# Mutating a minibinder against CutA

The target was the divalent-cation tolerance protein CutA from Methanosarcinaceae.

Target sequence: MFSIVYTTTKDEEEAKRIAHKLVEQKLAACVNMHPIDSIYMWEGKIEEDREIALSIKTTTCRVEAITECIKRMHSYDLPAIISWEIDGEEEYLKWISDSTTA

Starting binder: GNDLNPPPHITLYKRILHYIRTAPGLTEAQKERLRRMAEAIREAIKGGGHDMLPLKKIYRKYAARLAKAKTAEERYRILAEMNQAILRELNQ

A model of the two together, with the target as the first chain:
């Protein structure tokens, strides 16, 4: 089974550090990084920030380890770390599996 | 305050600055000292490579104490101790 793990970071430098670590540790096959705009409520006021979203392609059995890695590296107090199962083209999914095998 | 439900985008540094800004009764000299310590924390974390979980546990422990503080002197002491504990953890 395959999954995407999604998180956001305050800047590109942090996103790259997390992405590099996950790929180096064979926890993820690929991490896509996208600039995003975020709108949220803080201290009674609507805030707008630029962030980097990370879309992490992996096998479902790696999701827990990825979550722990991100929690230890992430500068946010309560980072978004969410995941969902995916399906896809068979050869691409096989590449994800091969890339996350130790 | 002691916000048990923070938004996902707030860094430890930004959270510390919030408490310095909002703590009742701190003098400007006390705030400046606390801001300098917060800046040292930000600089120490900037390059990455630290396990952030112990720092967050320290922050949460002291935030709970801050919520119960009744005097400006207690609030200043708690915030100073928190920043020192975080700096100590960062320096090993």
């Amino acid at each position: 089974m395959f999954s995407i793990v999604y998180t956001t970071t305050k800047d590109e430098e942090e996103a790259k550090r997390i992405a590099h670590k996950l790929v180096e540790q064979k926890l993820a096959a690929c991490v896509n990084m996208h600039p995003i705009d975020s709108i949220y409520m803080w201290e009674g006021k609507i805030e707008e920030d630029r962030e980097i979203a990370l879309s992490i392609k992996t096998t479902t059995c790696r999701v827990e380890a990825i979550t722990e890695c991100i929690k230890r590296m992430h500068s946010y107090d309560l980072p978004a770390i969410i995941s969902w199962e995916i399906d896809g083209e068979e050869e691409y999914l096989k590449w994800i599996s091969d890339s996350t095998t130790a | 305050g002691n916000d048990l439900n923070p938004p996902p985008h707030i860094t430890l540094y930004k959270r510390i600055l919030h408490y310095i800004r909002t703590a009742p009764g701190l003098t400007e000299a006390q705030k400046e000292r606390l801001r300098r310590m917060a800046e040292a924390i930000r600089e120490a974390i900037k390059g990455g490579g630290h396990d952030m979980l112990p720092l967050k546990k320290i922050y949460r422990k002291y935030a709970a104490r801050l919520a119960k503080a009744k005097t400006a002197e207690e609030r200043y002491r708690i915030l100073a101790e928190m920043n020192q504990a975080i700096l100590r953890e960062l320096n090993q």

All structures and binding outcomes described here were predicted by computer, not measured.

## 1. K56E

Binder K56, in helix 3, hydrogen-bonded to the backbone of target H74 and Y76 and lay against D77. Glutamate was predicted to be damaging, and the starting design remained the parent. The variant could not be placed reliably on the target. A carboxylate cannot donate hydrogen bonds to backbone carbonyls, and target D77 probably repelled it.

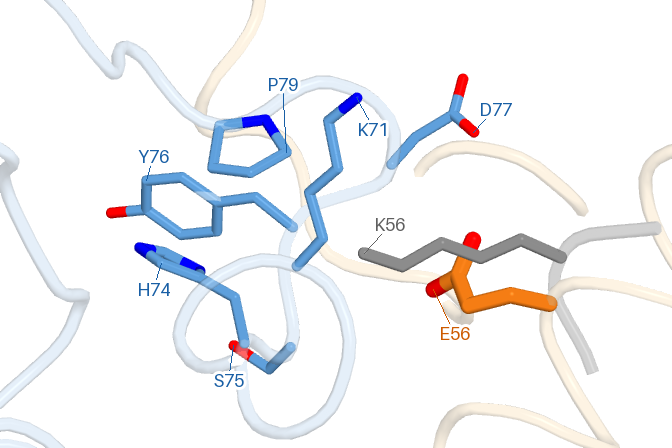
K56E near target H74, Y76 and D77, with the old side chain gray, the new one orange and target residues blue. Only one of the repeated predictions is pictured each time, with dashes for its possible hydrogen bonds; some don't hold up in repeat predictions, and the text doesn't count them.

## 2. Y59V

Binder Y59, also in helix 3, only grazed target D77. Predicted binding was essentially unchanged with valine, and the parent was kept. V59 made no lasting contact, suggesting that the ring had contributed little in this parent.

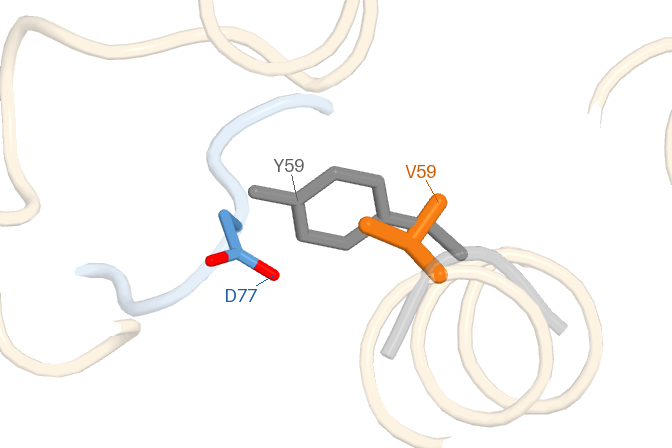
Y59V beside target D77.

## 3. L53I

Binder L53, in helix 3, rested against target K71 and R72. Isoleucine was predicted to be tolerated but was not adopted. It touched the same residues, and presumably either hydrophobic isomer could cover the aliphatic stems of those side chains.

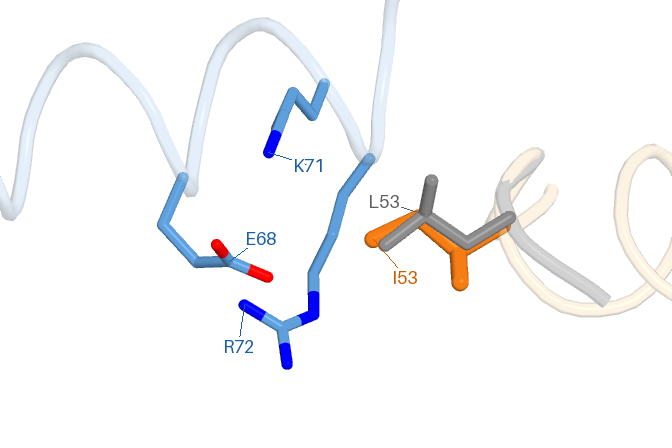
L53I with target E68, K71 and R72.

## 4. L4G, P7S, I10V and L12V

In the binder's N-terminal loop, L4 had no stable partner, P7 touched target Y40 and W42, and I10 touched W42 while pairing backbones with target D77. Binder L12, in helix 1, brushed target S75. The variant was predicted to bind more tightly and became the parent.

G4 stayed free, S7 kept only target W42, and V10 preserved isoleucine's contacts. V12 gained a backbone hydrogen bond with target S75, while binder H9 lost its packing against target E51 and Y76. Smaller side chains may have let the backbones approach, though no single mutation can be credited.

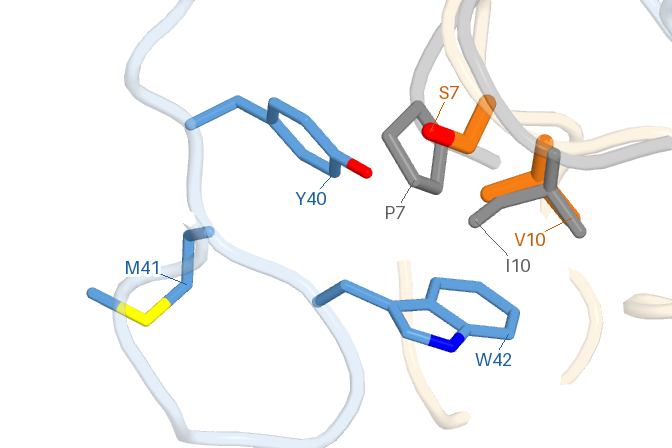
I10V and P7S with target Y40, M41 and W42.

## 5. G4R, S7P, H18N and L53S

Binder G4 was free, S7 touched target W42, and L53 lay against target K71 and R72. Binder H18, in helix 1, contacted target W42 and hydrogen-bonded to E43. Predicted binding was greatly reduced, so the parent stood. No reliable complex emerged to explain why, though shortening H18 and L53 plausibly removed useful packing.

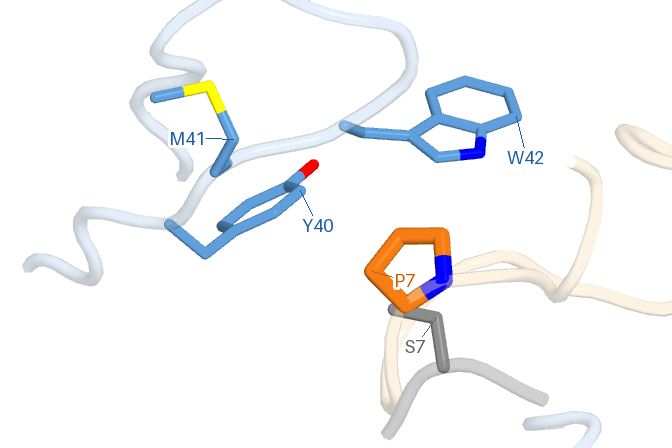
S7P with target Y40, M41 and W42.

## 6. R15V

Binder R15, in helix 1, leaned on target W42 and formed a salt bridge with D77. Valine was predicted to be advantageous and was carried forward. V15 packed against target D77, and binder M52 gained contact with target H74. The salt bridge was apparently dispensable, and a compact residue may have helped this parent settle.

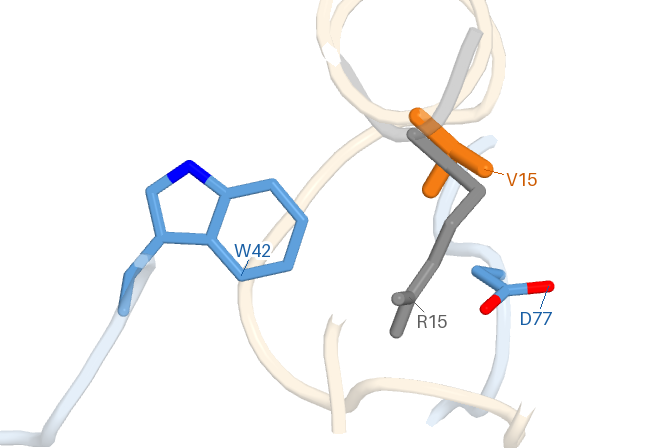
R15V near target W42 and D77.

## 7. H9K, R21N, D51W and R60K

Binder H9 touched target Y40 and hydrogen-bonded to E51. Binder R21, D51 and R60 formed salt bridges with target E43, R72 and D77, respectively. This variant was predicted to bind far more weakly and was dropped. Its position on the target was uncertain. Disturbing several charge pairs at once may have been responsible, but the effects could not be separated.

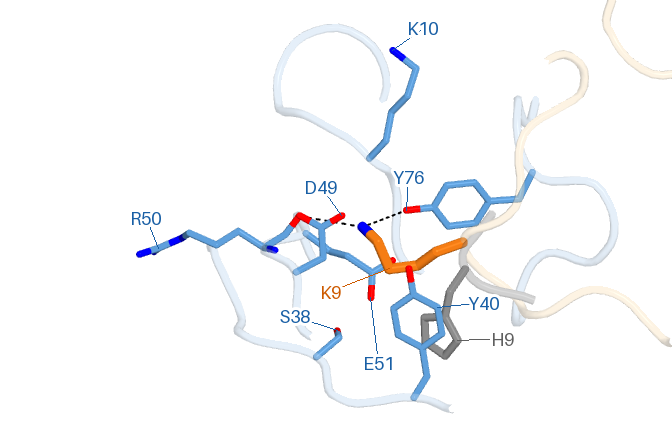
H9K among target Y40, E51 and Y76.

## 8. K56R

Binder K56 still hydrogen-bonded to the backbone of target H74 and Y76. Arginine improved predicted binding and entered the parent. R56 bonded to the backbone of target K71, H74, Y76 and D77 and lay against P79, although binder M52 lost contact with target M73 and H74. The broad guanidinium group likely reached carbonyls that lysine's amine could not.

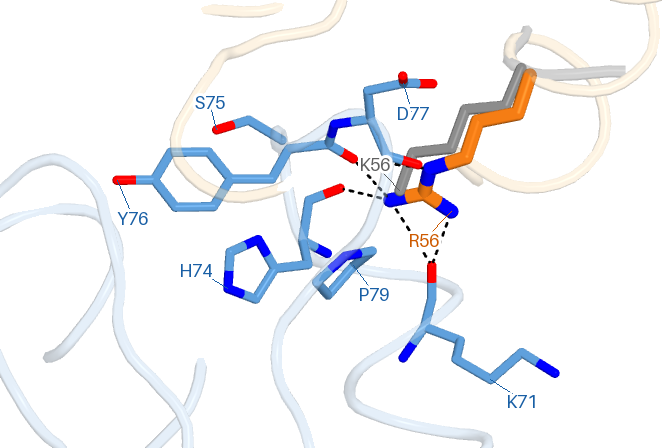
K56R with target K71, H74, Y76, D77 and P79.

## 9. S7P, T11S, R21E and R56K

Binder S7 touched target W42 and by now bonded through its backbone to target D77 and L78. T11 lay against target K10 and Y76, R21 paired with target E43, and R56 held the target backbone. The combination was predicted to be severely damaging and was discarded.

P7 touched target Y40 and W42 but lacked serine's bonds, S11 made only glancing contact, E21 lost its partner, and K56 reached less of the backbone. Any of these losses could have contributed, as could repulsion between binder E21 and target E43.

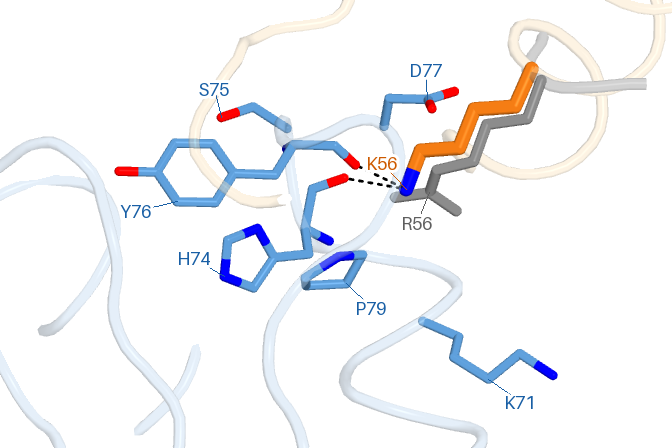
R56K with target K71, H74, Y76, D77 and P79.

## 10. L53I

Binder L53 still rested on target K71 and R72 when this mutation recurred in the newer parent. Predicted binding was about the same, and leucine stayed. I53 again kept both partners, suggesting that side-chain branching mattered little here.

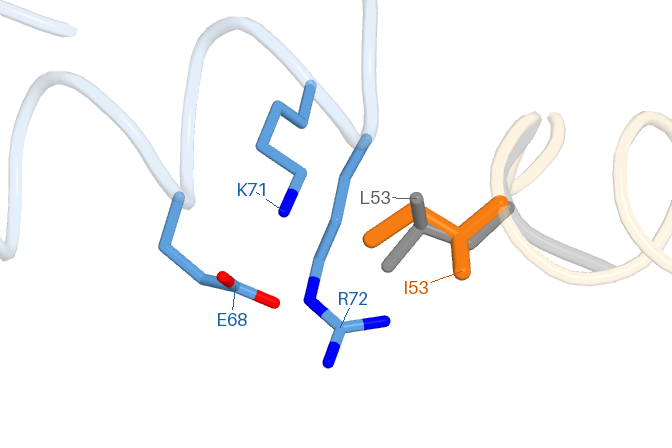
L53I beside target E68, K71 and R72.

## 11. Y59K

In this parent, binder Y59 lay against target D77 and hydrogen-bonded to it. The lysine variant was predicted to bind more tightly and became the parent. K59 formed a salt bridge with target D77 while binder R60 lost its own, and binder T11 gained contact with target S75. Position 59 may have been the better place from which to meet that carboxylate.

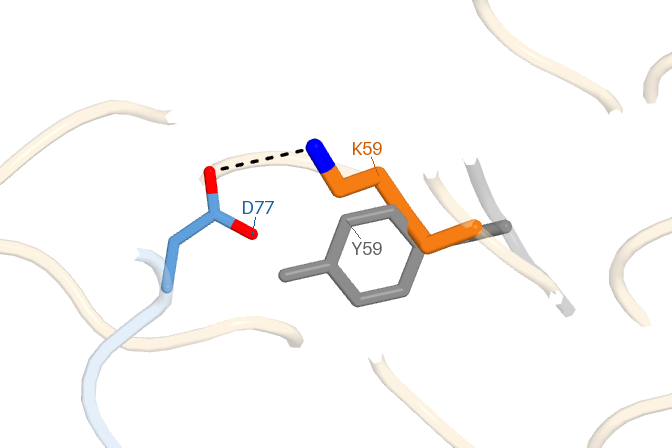
Y59K beside target D77.

## 12. S7P

Binder S7 touched target W42, with its backbone bonded to target D77 and L78. Proline alone reduced predicted binding, so serine stayed. P7 packed against target Y40 and W42, but the hydrogen bonds disappeared and binder P6 lost target L78. Proline has no amide hydrogen and restricts the backbone, which probably cost more than its packing returned.

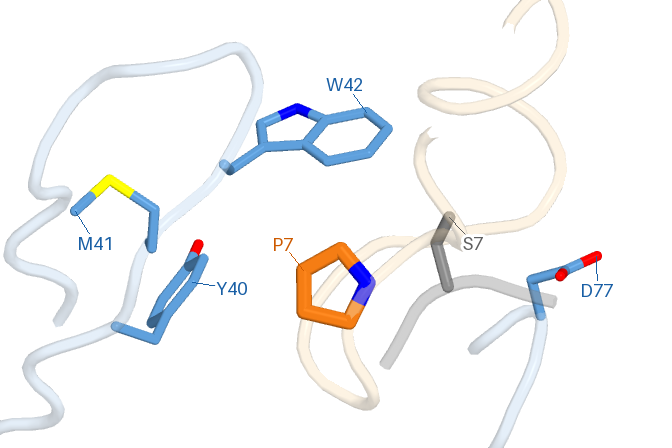
S7P near target Y40, W42 and D77.

## 13. V15R

Binder V15 sat against target D77. Restoring arginine was predicted to be tolerated, and the parent kept valine. R15 retained the packing and regained its salt bridge to target D77, again without evident benefit. The contacts did not explain why valine's earlier advantage had faded, though the parent had since changed at positions 56 and 59.

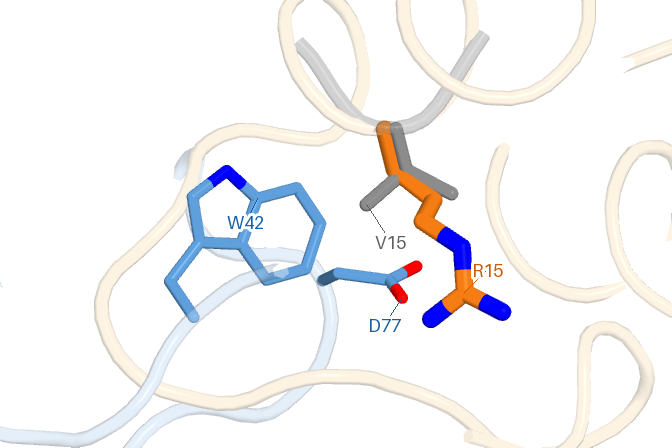
V15R near target W42 and D77.

## 14. R56V

Binder R56 bonded to the backbone of target K71, H74 and Y76 and touched P79. With valine, the binder was predicted to bind more weakly, so arginine was retained. V56 merely skimmed target Y76 and D77. Together with the glutamate and lysine variants, this suggested a need for a long, positively charged hydrogen-bond donor.

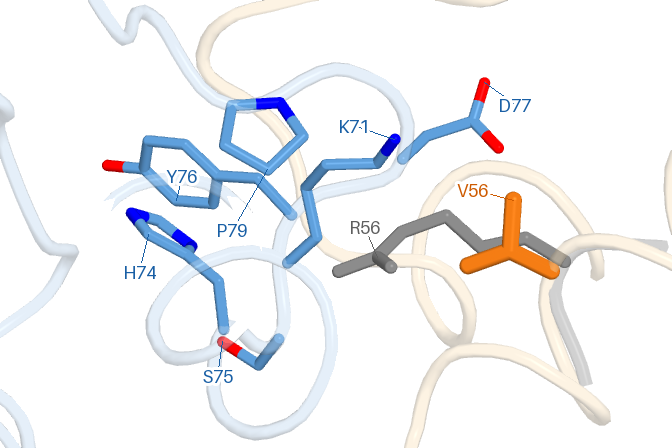
R56V with target K71, H74, Y76, D77 and P79.

## 15. V12H

Binder V12 paired backbones with target S75 and touched D77. Predicted binding fell sharply with histidine, and the parent stood. H12 kept the backbone pairing, packed against target S75 and Y76, and bonded to the Y76 backbone. However, binder R56 lost its hold on target K71, H74 and P79. The bulkier ring seemingly gained its contacts at the expense of more valuable ones.

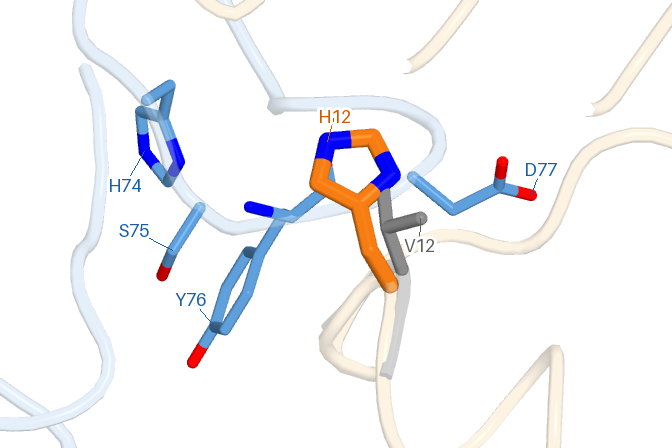
V12H with target H74, S75, Y76 and D77.

## 16. D51Y

Binder D51, in the loop before helix 3, lay against target R72 and formed a salt bridge with it. Tyrosine was predicted to be damaging and was not kept. Y51 still touched target R72, but neutral packing apparently could not replace the charge pair.

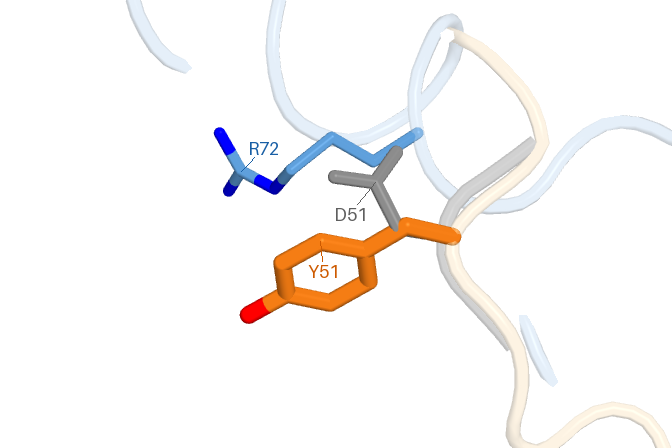
D51Y beside target R72.

## 17. D51E

Binder D51, paired with target R72, was lengthened without changing its charge. Predicted binding was reduced, and aspartate stayed. E51 touched target R72 but formed no salt bridge, probably because the extra methylene misplaced the carboxylate.

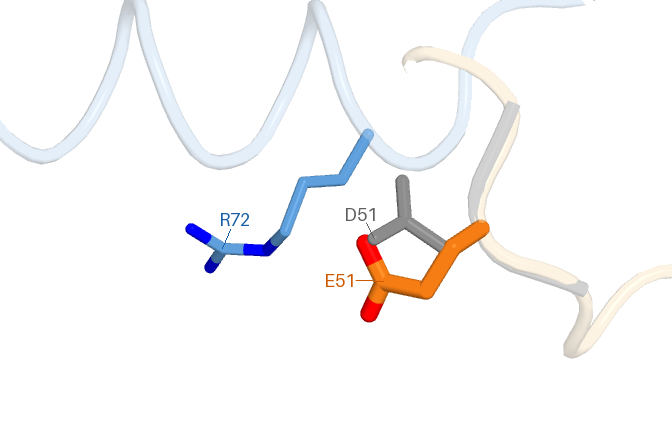
D51E beside target R72.

## What the predictions favor against CutA

The best design was variant 11, carrying L4G, P7S, I10V, L12V, R15V, K56R and Y59K. It was predicted to bind far more tightly than the start, with a confidently modelled interface.

Final binder: GNDGNPSPHVTVYKVILHYIRTAPGLTEAQKERLRRMAEAIREAIKGGGHDMLPLRKIKRKYAARLAKAKTAEERYRILAEMNQAILRELNQ

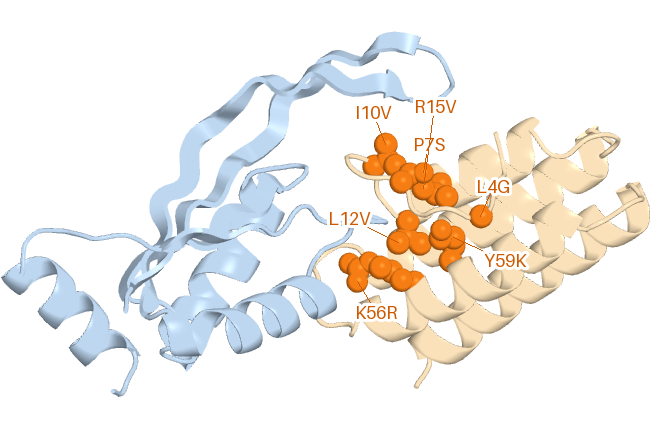
The final complex, with the target pale blue, the binder pale orange and side chains that differ from the start as orange spheres.

The predictions favored a binder that hydrogen-bonded to the target backbone between K71 and L78. On the binder, this meant arginine at 56, serine rather than proline at 7, and backbone pairing through compact valines at 10 and 12. Charges needed careful placement: aspartate at 51 suited target R72 and lysine at 59 suited target D77, whereas arginine at 15 offered no advantage.

Binder position 53 accepted leucine or isoleucine. Binder H9, T11, H18 and R21 covered a surface including target Y40, W42, E43 and Y76. They seemed worth keeping, although they were mutated only in groups.

The predictions disfavored an acidic or short residue at 56, proline at 7, a bulky histidine at 12, and even a conservative lengthening at 51.